The target was a DUF892 family protein from Actinomycetes.

Target sequence: MRITVALRELYDAESALAGELLRIADRHEKEQEIHHVARDLVRWSRDHVREIAEAGARYGLDLGEPELENPDPPTEEAGELPGDDSDPDLLLLADLRRLYRMAAGVSLDWDLLGQGAQVTADAGLLALTKRCHPQSLRQMSWADAMLKTVSPQILVT

Starting binder sequence: NKDREKIERLIERLEETAESMKDHVDAEDVEEFADLMWRSGYYRAKSNGFSPKEIKEFMREVKEILEEFEEEVEEEEEEEQ

Backbone model:
């Protein structure tokens, strides 16, 4: 496995996840649970980005400073509403679906890196995965729980 | 009484969420996780329009769930020794 490719991809995916969590928090301020919990979950992704950059240095990667790798939110997707864009319930459902898929992708990438670290007996990468992968799984599980909460409400209106 | 049923249902959903995440929490993370679930419960109660008395009752139940969860995680770490 190409560890440097996996680290770069994971760095980018975690950075994107952090941005999406912030975007969701800002877009849904009236949903207090969504707003506040999403902002709390951002901290995990930002910590992961920092830890990936630190681990990458051992492999000669210069991934830059996490704040300087701040992704521009996709203005068309983040600021654009879907076809029923004036319906905040449908927007929330779409945002949570996107968030779940992003968190699931990040979680998969941690699982693959951990398997690679185990095969190569890389204790540093294995420790990194053991710290970060569970938090990404919690982000994914939270998105799933919120989907289960809001999806039935939307379907019966 | 419908208000009690609503409180109980929301407690069950919070407990289910914590349980679904349980396998991914260890003793180093458990305080941070409990704080996250505590705040999630608080905002859930406010979003459902609970009175201050209902919020106090709901948050007491949330606290008991999280304390039990923290004990379980700490016991699981001791068994790994």
């Amino acid at each position: 496995m190409r560890i440097t490719v996996a680290l770069r991809e994971l760095y980018d995916a975690e950075s994107a996840l952090a941005g999406e969590l912030l975007r969701i928090a800002d877009r849904h301020e009236k949903e207090q649970e969504i707003h506040h919990v999403a902002r709390d979950l951002v901290r995990w992704s930002r910590d992961h980005v920092r830890e990936i950059a630190e681990a990458g240095a051992r492999y000669g990667l210069d991934l830059g400073e996490p704040e300087l790798e701040n992704p521009d939110p996709p203005t068309e997707e983040a600021g654009e509403l879907p076809g029923d864009d004036s319906d905040p319930d449908l927007l929330l459902l779409a945002d949570l679906r996107r968030l779940y898929r992003m968190a699931a992708g990040v979680s998969l990438d941690w699982d693959l890196l951990g398997q690679g670290a185990q095969v190569t007996a890389d204790a540093g990468l294995l420790a990194l995965t053991k710290r970060c992968h569970p938090q990404s799984l919690r982000q994914m599980s939270w998105a799933d729980a919120m989907l289960k909460t809001v999806s039935p409400q939307i379907l019966v209106t | 009484n419908k208000d009690r049923e609503k409180i109980e249902r929301l407690i069950e959903r919070l407990e289910e969420t914590a349980e679904s995440m349980k396998d991914h929490v260890d003793a180093e993370d458990v305080e941070e996780f409990a704080d996250l679930m505590w705040r999630s419960g608080y905002y859930r109660a406010k979003s459902n329009g609970f009175s201050p008395k209902e919020i106090k009752e709901f948050m007491r139940e949330v606290k008991e769930i999280l304390e039990e969860f923290e004990e379980e995680v700490e016991e699981e770490e001791e068994e790994e020794q």

All structures and binding effects described here were computed, and none was measured in an experiment.

## Mutant 1: position 43

With threonine in place of Tyr43, in the binder's second helix, predicted affinity decreased. The tyrosine had rested against the target's Gln32, Glu33 and His36, a span probably too wide for a small side chain. The mutant could not be placed reliably on the target, and the starting design remained the parent, the best design so far and the basis for the next substitution.

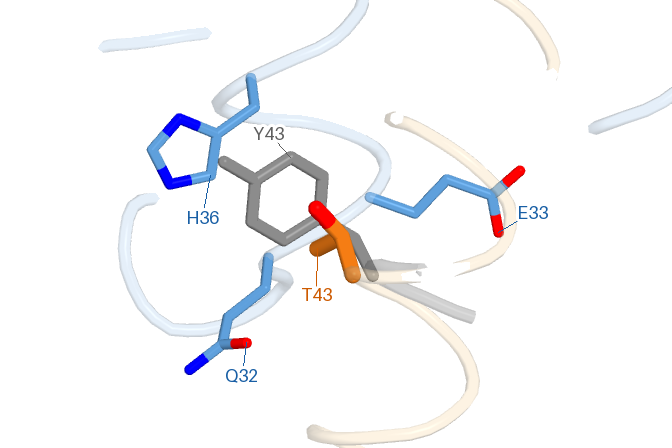
Threonine (orange) in place of binder Tyr43 (gray), overlaid on the parent's pose, with target Gln32, Glu33 and His36 in blue. These views use one predicted model apiece and draw its polar contacts as dashes; the text counts only contacts that most of the models share.

## Mutant 2: position 36

Phenylalanine in place of Leu36, in the second helix, made the modelled interaction stronger. The ring kept leucine's contacts with target Leu41 and Trp44 and also reached Val37, apparently covering this hydrophobic patch more fully. Although binder Asp29 stopped packing against target Arg138 and binder Ser40 lost its hydrogen bond to target Glu33, this mutant became the parent.

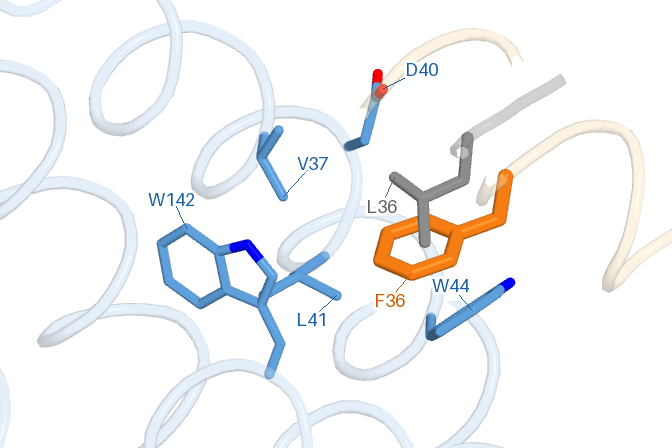
Phenylalanine in place of binder Leu36, with target Val37, Leu41 and Trp44.

## Mutant 3: position 33

Proline in place of Phe33 sharply decreased predicted affinity. The phenylalanine had lain against target Arg138, and no dependable binding arrangement emerged without it. Proline both removed the aromatic ring and put a residue lacking a backbone NH into the second helix, so lost packing and helix distortion were both plausible causes.

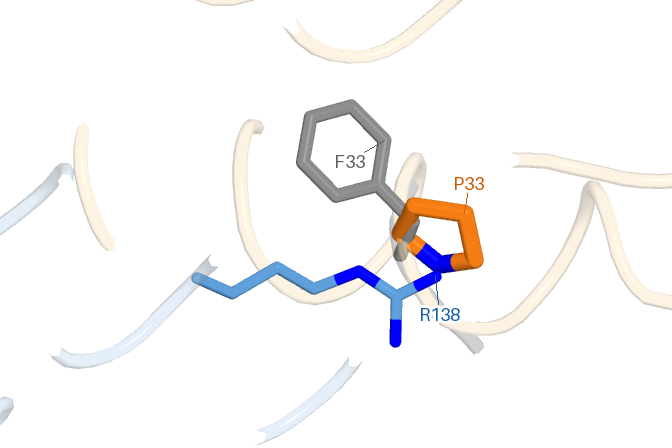
Proline in place of binder Phe33, with target Arg138.

## Mutant 4: position 46

The modelled interaction got much weaker with histidine in place of Lys46, in the second helix. Both side chains touched target Gln32, while elsewhere binder Arg13 lost its packing against target Thr149. These modest changes did not explain so large a drop.

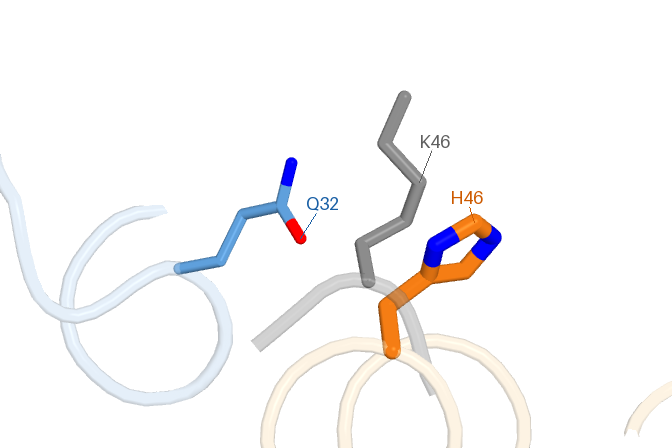
Histidine in place of binder Lys46, with target Gln32.

## Mutant 5: position 29

With isoleucine in place of Asp29, early in the second helix, predicted affinity decreased greatly. The aspartate had formed a salt bridge with target Arg138, which a hydrocarbon side chain could not replace. That loss probably contributed, though the mutant's position on the target was too uncertain to assign new contacts.

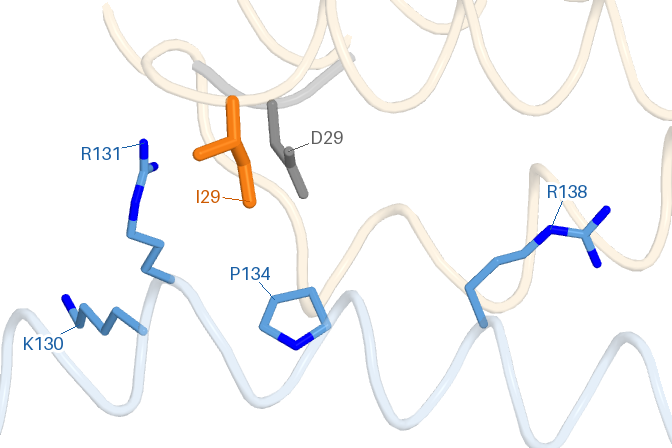
Isoleucine in place of binder Asp29, with target Lys130, Arg131, Pro134 and Arg138.

## Mutant 6: position 21

Threonine in place of Met21, in the first helix, left the modelled interaction far weaker. Methionine had stretched across target Arg138, Ser141 and Trp142, whereas the mutant had no trustworthy fit. A short, branched side chain probably lacked the reach for this surface.

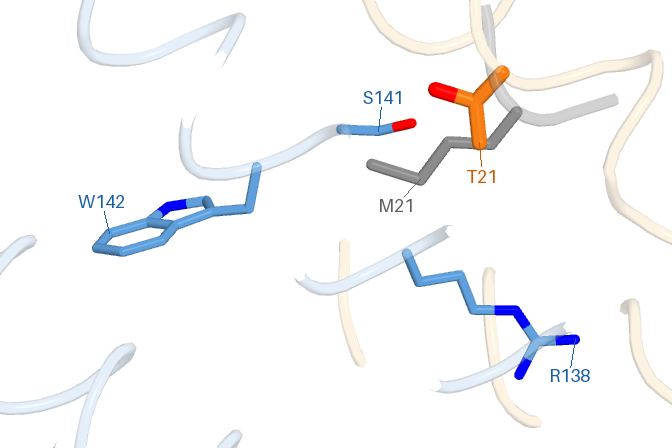
Threonine in place of binder Met21, with target Arg138, Ser141 and Trp142.

## Mutant 7: position 46

Predicted affinity decreased steeply with serine in place of Lys46. Lysine had leaned on target Gln32, and its long chain may have supplied packing that serine could not. The mutant's binding geometry was unresolved, leaving that explanation tentative.

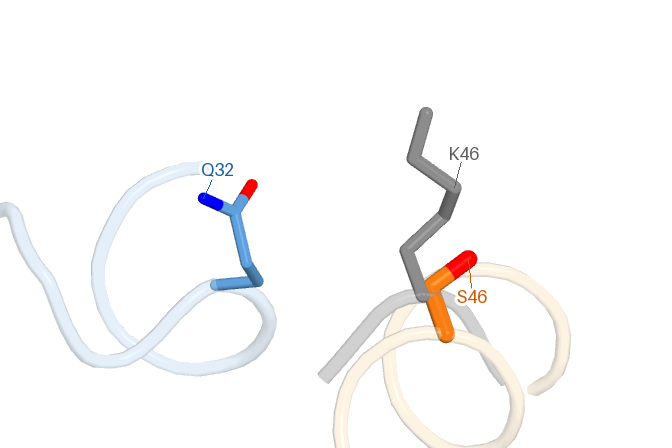
Serine in place of binder Lys46, with target Gln32.

## Mutant 8: position 39

Lysine in place of Arg39, in the second helix, weakened the modelled interaction. The salt bridge to target Asp40 survived, suggesting that arginine's broad guanidinium group offered something beyond charge. Elsewhere, binder Ser40 regained its hydrogen bond to target Glu33, and binder Arg13 lost one to target Thr149.

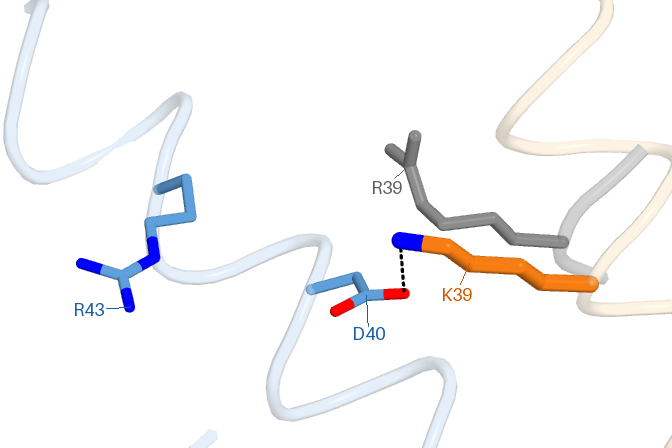
Lysine in place of binder Arg39, with target Asp40 and Arg43.

## Mutant 9: position 24

Glutamate in place of His24, at the end of the first helix, brought a large decrease in predicted affinity. Histidine had sat against target Leu137, and the mutant yielded no convincing complex. A carboxylate, which is costly to shield from water, may have been poorly suited to this nonpolar neighbor.

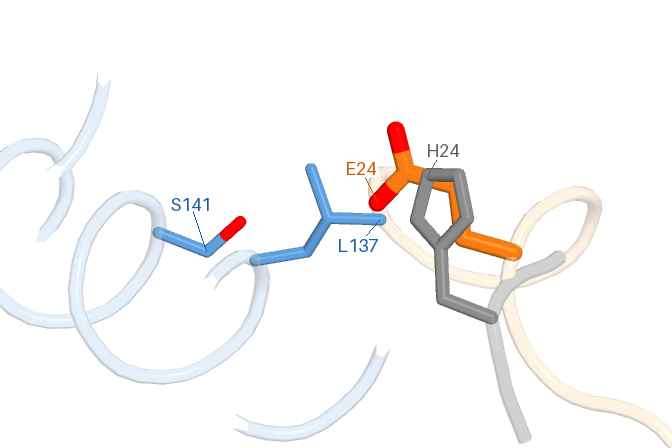
Glutamate in place of binder His24, with target Leu137 and Ser141.

## Mutant 10: position 29

With methionine in place of Asp29, the modelled interaction got weaker. The salt bridge to target Arg138 gave way to packing against target Pro134, apparently an unequal trade. Binder Arg13 also lost its hydrogen bond and packing with target Thr149, while binder Ser40 gained a hydrogen bond to target Glu33.

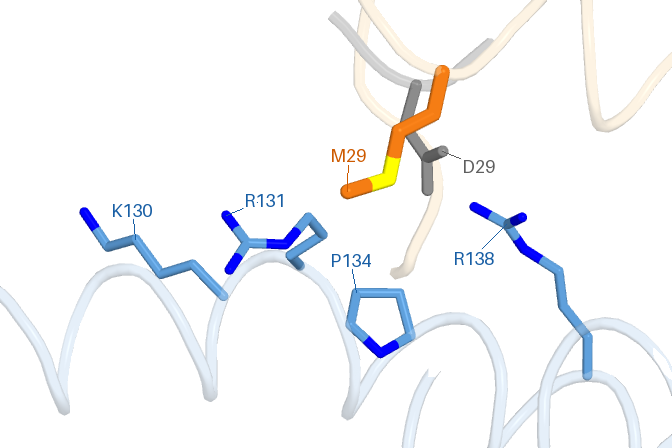
Methionine in place of binder Asp29, with target Lys130, Arg131, Pro134 and Arg138.

## Mutant 11: position 39

Serine in place of Arg39 decreased predicted affinity. Short and uncharged, serine only grazed target Asp40, with which arginine had formed a salt bridge. A hydrogen bond gained between binder Ser40 and target Glu33 seemingly did not make up for the missing charge pair.

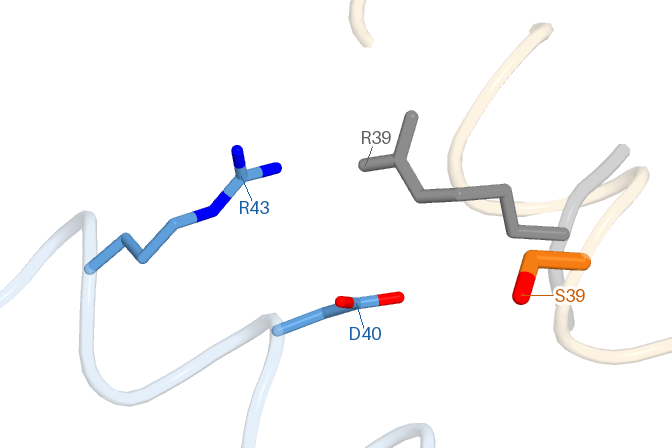
Serine in place of binder Arg39, with target Asp40 and Arg43.

## Mutant 12: position 29

The modelled interaction weakened with threonine in place of Asp29. Threonine made only marginal contact with target Arg138, and binder Arg13 no longer packed against target Thr149. Polar and nonpolar replacements had now both fallen short, pointing to aspartate's negative charge as the useful feature.

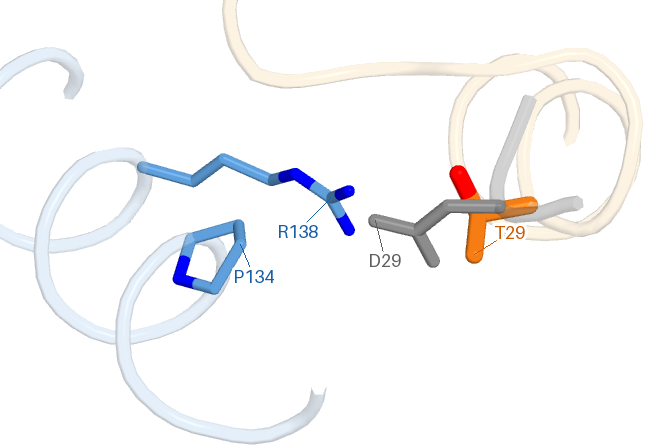
Threonine in place of binder Asp29, with target Pro134 and Arg138.

## Mutant 13: position 21

Predicted affinity decreased with glutamine in place of Met21. Despite its similar length, glutamine merely brushed target Arg138 and Ser141 and missed Trp142, suggesting that methionine's nonpolar character mattered too. Binder Arg13, Thr17 and Lys46 also lost their packing against target Thr149, Ala145 and Gln32, respectively.

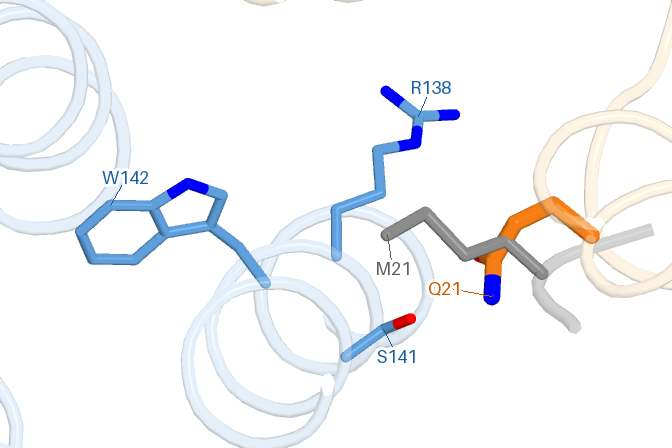
Glutamine in place of binder Met21, with target Arg138, Ser141 and Trp142.

## Mutant 14: position 24

With threonine in place of His24, predicted affinity increased. Threonine kept the contact with target Leu137, added one with Pro134, and hydrogen-bonded to Arg138 through both side chain and backbone. Its methyl and hydroxyl groups seemed to suit this partly nonpolar, partly charged site.

Elsewhere, binder Glu32 lost its packing against target Trp44 and its salt bridge to target Arg138, and binder Arg13 lost its packing against target Thr149. The mutant, carrying Thr24 and Phe36, became the parent.

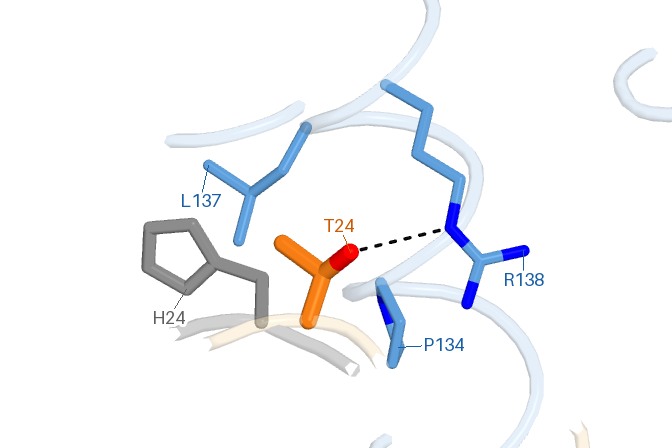
Threonine in place of binder His24, with target Pro134, Leu137 and Arg138.

## Mutant 15: position 46

Threonine in place of Lys46 made the modelled interaction weaker. It scarcely reached target Gln32, lysine's packing partner, and neighboring binder Ser47 lost its hydrogen bonds to the backbone of target Gln32 and Glu33. Lysine may therefore have helped seat this end of the helix.

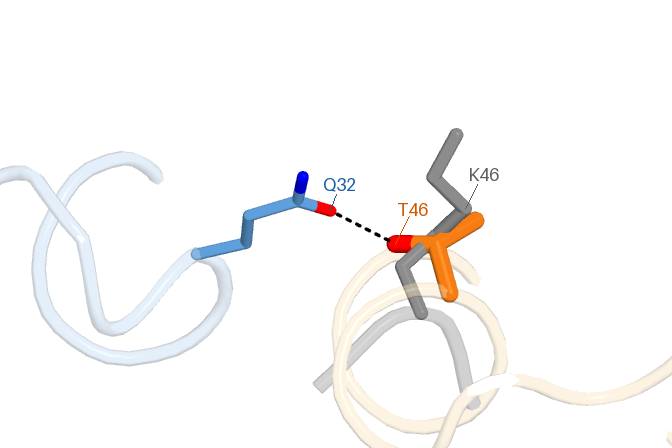
Threonine in place of binder Lys46, with target Gln32.

## Mutant 16: position 32

Leucine in place of Glu32, in the binder's second helix, decreased predicted affinity. Glutamate had hydrogen-bonded to target Trp44 and Gln135, while leucine found no lasting contact. Even beside a tryptophan, this position appeared to call for a hydrogen-bond acceptor.

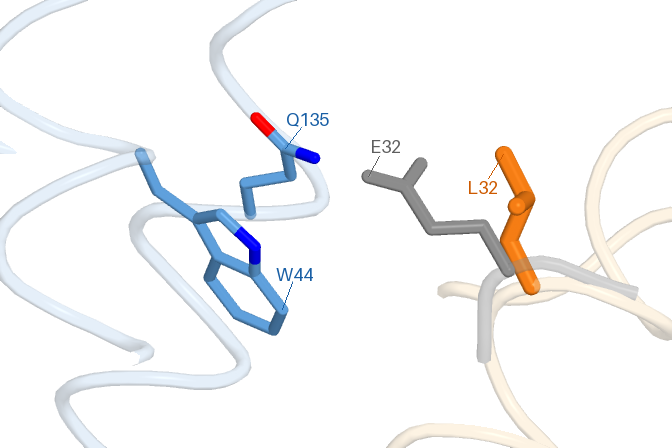
Leucine in place of binder Glu32, with target Trp44 and Gln135.

## Mutant 17: position 43

The modelled interaction became much weaker with leucine in place of Tyr43. In the parent, tyrosine lay against target Glu33 and His36, but the mutant's placement was uncertain. Together with the threonine result, this suggested a preference for tyrosine's long, flat side chain.

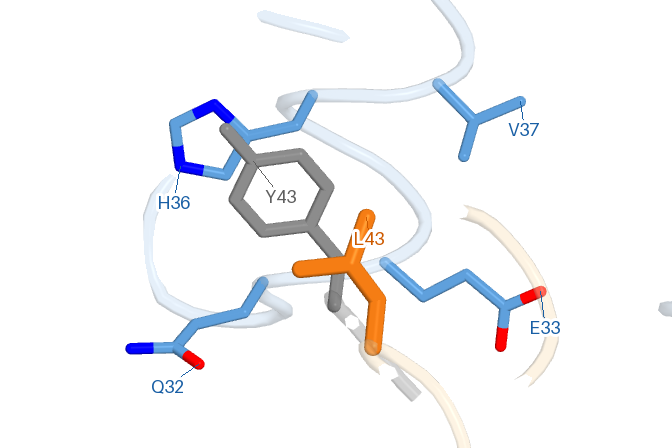
Leucine in place of binder Tyr43, with target Gln32, Glu33, His36 and Val37.

## Mutant 18: position 40

Valine in place of Ser40, in the second helix, greatly increased predicted affinity. In the parent, serine had only skimmed target Glu33 and Val37, whereas valine packed against Val37. One helical turn from binder Phe36, it probably extended the same hydrophobic cluster. This mutant became the parent, keeping Thr24 and Phe36.

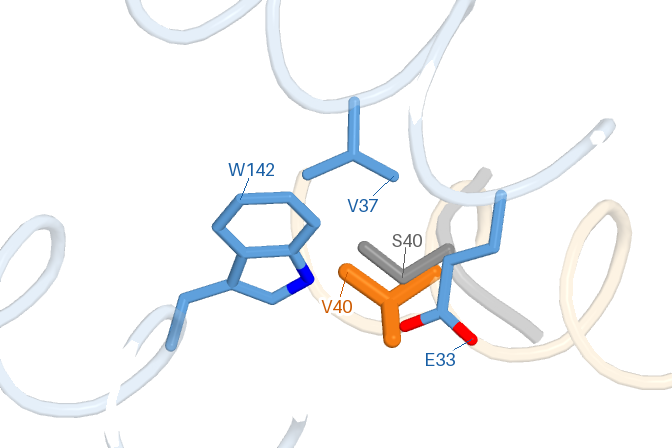
Valine in place of binder Ser40, with target Glu33, Val37 and Trp142.

## Mutant 19: position 21

With isoleucine in place of Met21, the modelled interaction got far weaker. Isoleucine contacted target Leu137 and Arg138 but gave up Ser141 and Trp142. Nearby, binder Thr24 lost its packing against target Pro134 and its hydrogen bonds to Arg138, although binder Glu32 regained its packing against target Trp44 and its salt bridge to Arg138. Hydrophobicity alone seemed insufficient without methionine's unbranched reach.

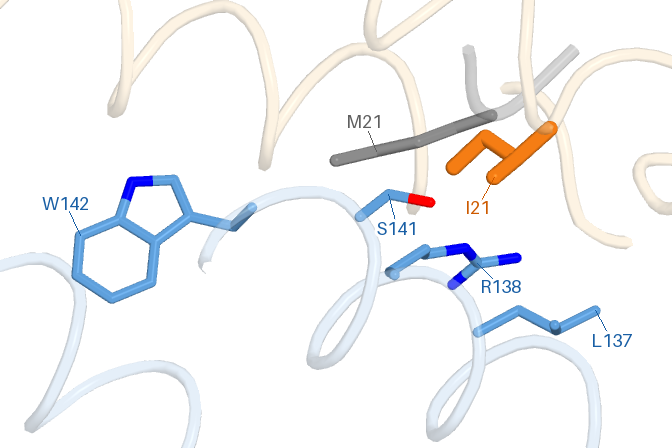
Isoleucine in place of binder Met21, with target Leu137, Arg138, Ser141 and Trp142.

## What the predictions favored

The best design was mutant 18, with threonine in place of His24, phenylalanine in place of Leu36 and valine in place of Ser40. Its predicted affinity was far higher than the starting design's, and its interface was modelled with confidence.

Final binder sequence: NKDREKIERLIERLEETAESMKDTVDAEDVEEFADFMWRVGYYRAKSNGFSPKEIKEFMREVKEILEEFEEEVEEEEEEEQ

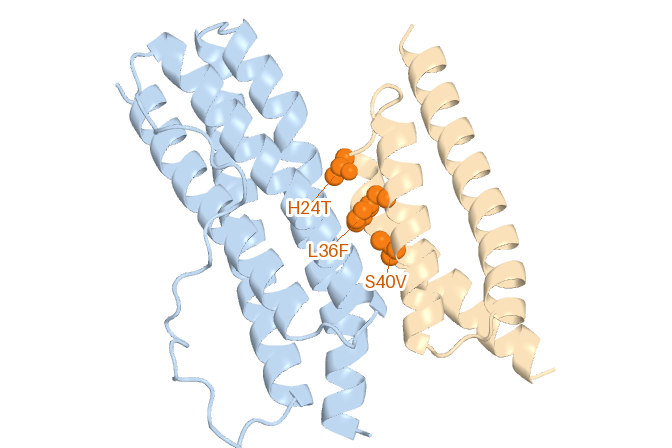
The final complex, with the target in pale blue, the binder in pale orange and the substituted side chains as orange spheres.

The predictions favored nonpolar coverage of target Val37, Leu41 and Trp44, supplied by an aromatic ring at binder position 36 and a compact hydrophobic side chain at 40. Around target Arg138, they favored a mixture on the binder: a long, flexible methionine at 21, a threonine able to pack and hydrogen-bond at 24, a negative charge at 29 and phenylalanine at 33, though the last was compared only with proline.

At the other polar sites, the preferred binder residues were Glu32 to accept a hydrogen bond from target Gln135, Arg39 to pair with target Asp40, Tyr43 to lie across target Gln32, Glu33 and His36, and Lys46 to reach target Gln32. Binder Arg13, Thr17, Arg44 and Ser47 also made contacts but were never varied.

The predictions argued against neutralizing binder positions 29 or 39, shortening the side chains at 21, 43 or 46, and placing glutamate at 24, leucine at 32 or proline at 33. Even lysine was an inadequate stand-in for arginine at 39. Added hydrophobic bulk was favored where it met the target's nonpolar patch, and disfavored where it displaced the binder's acidic contacts.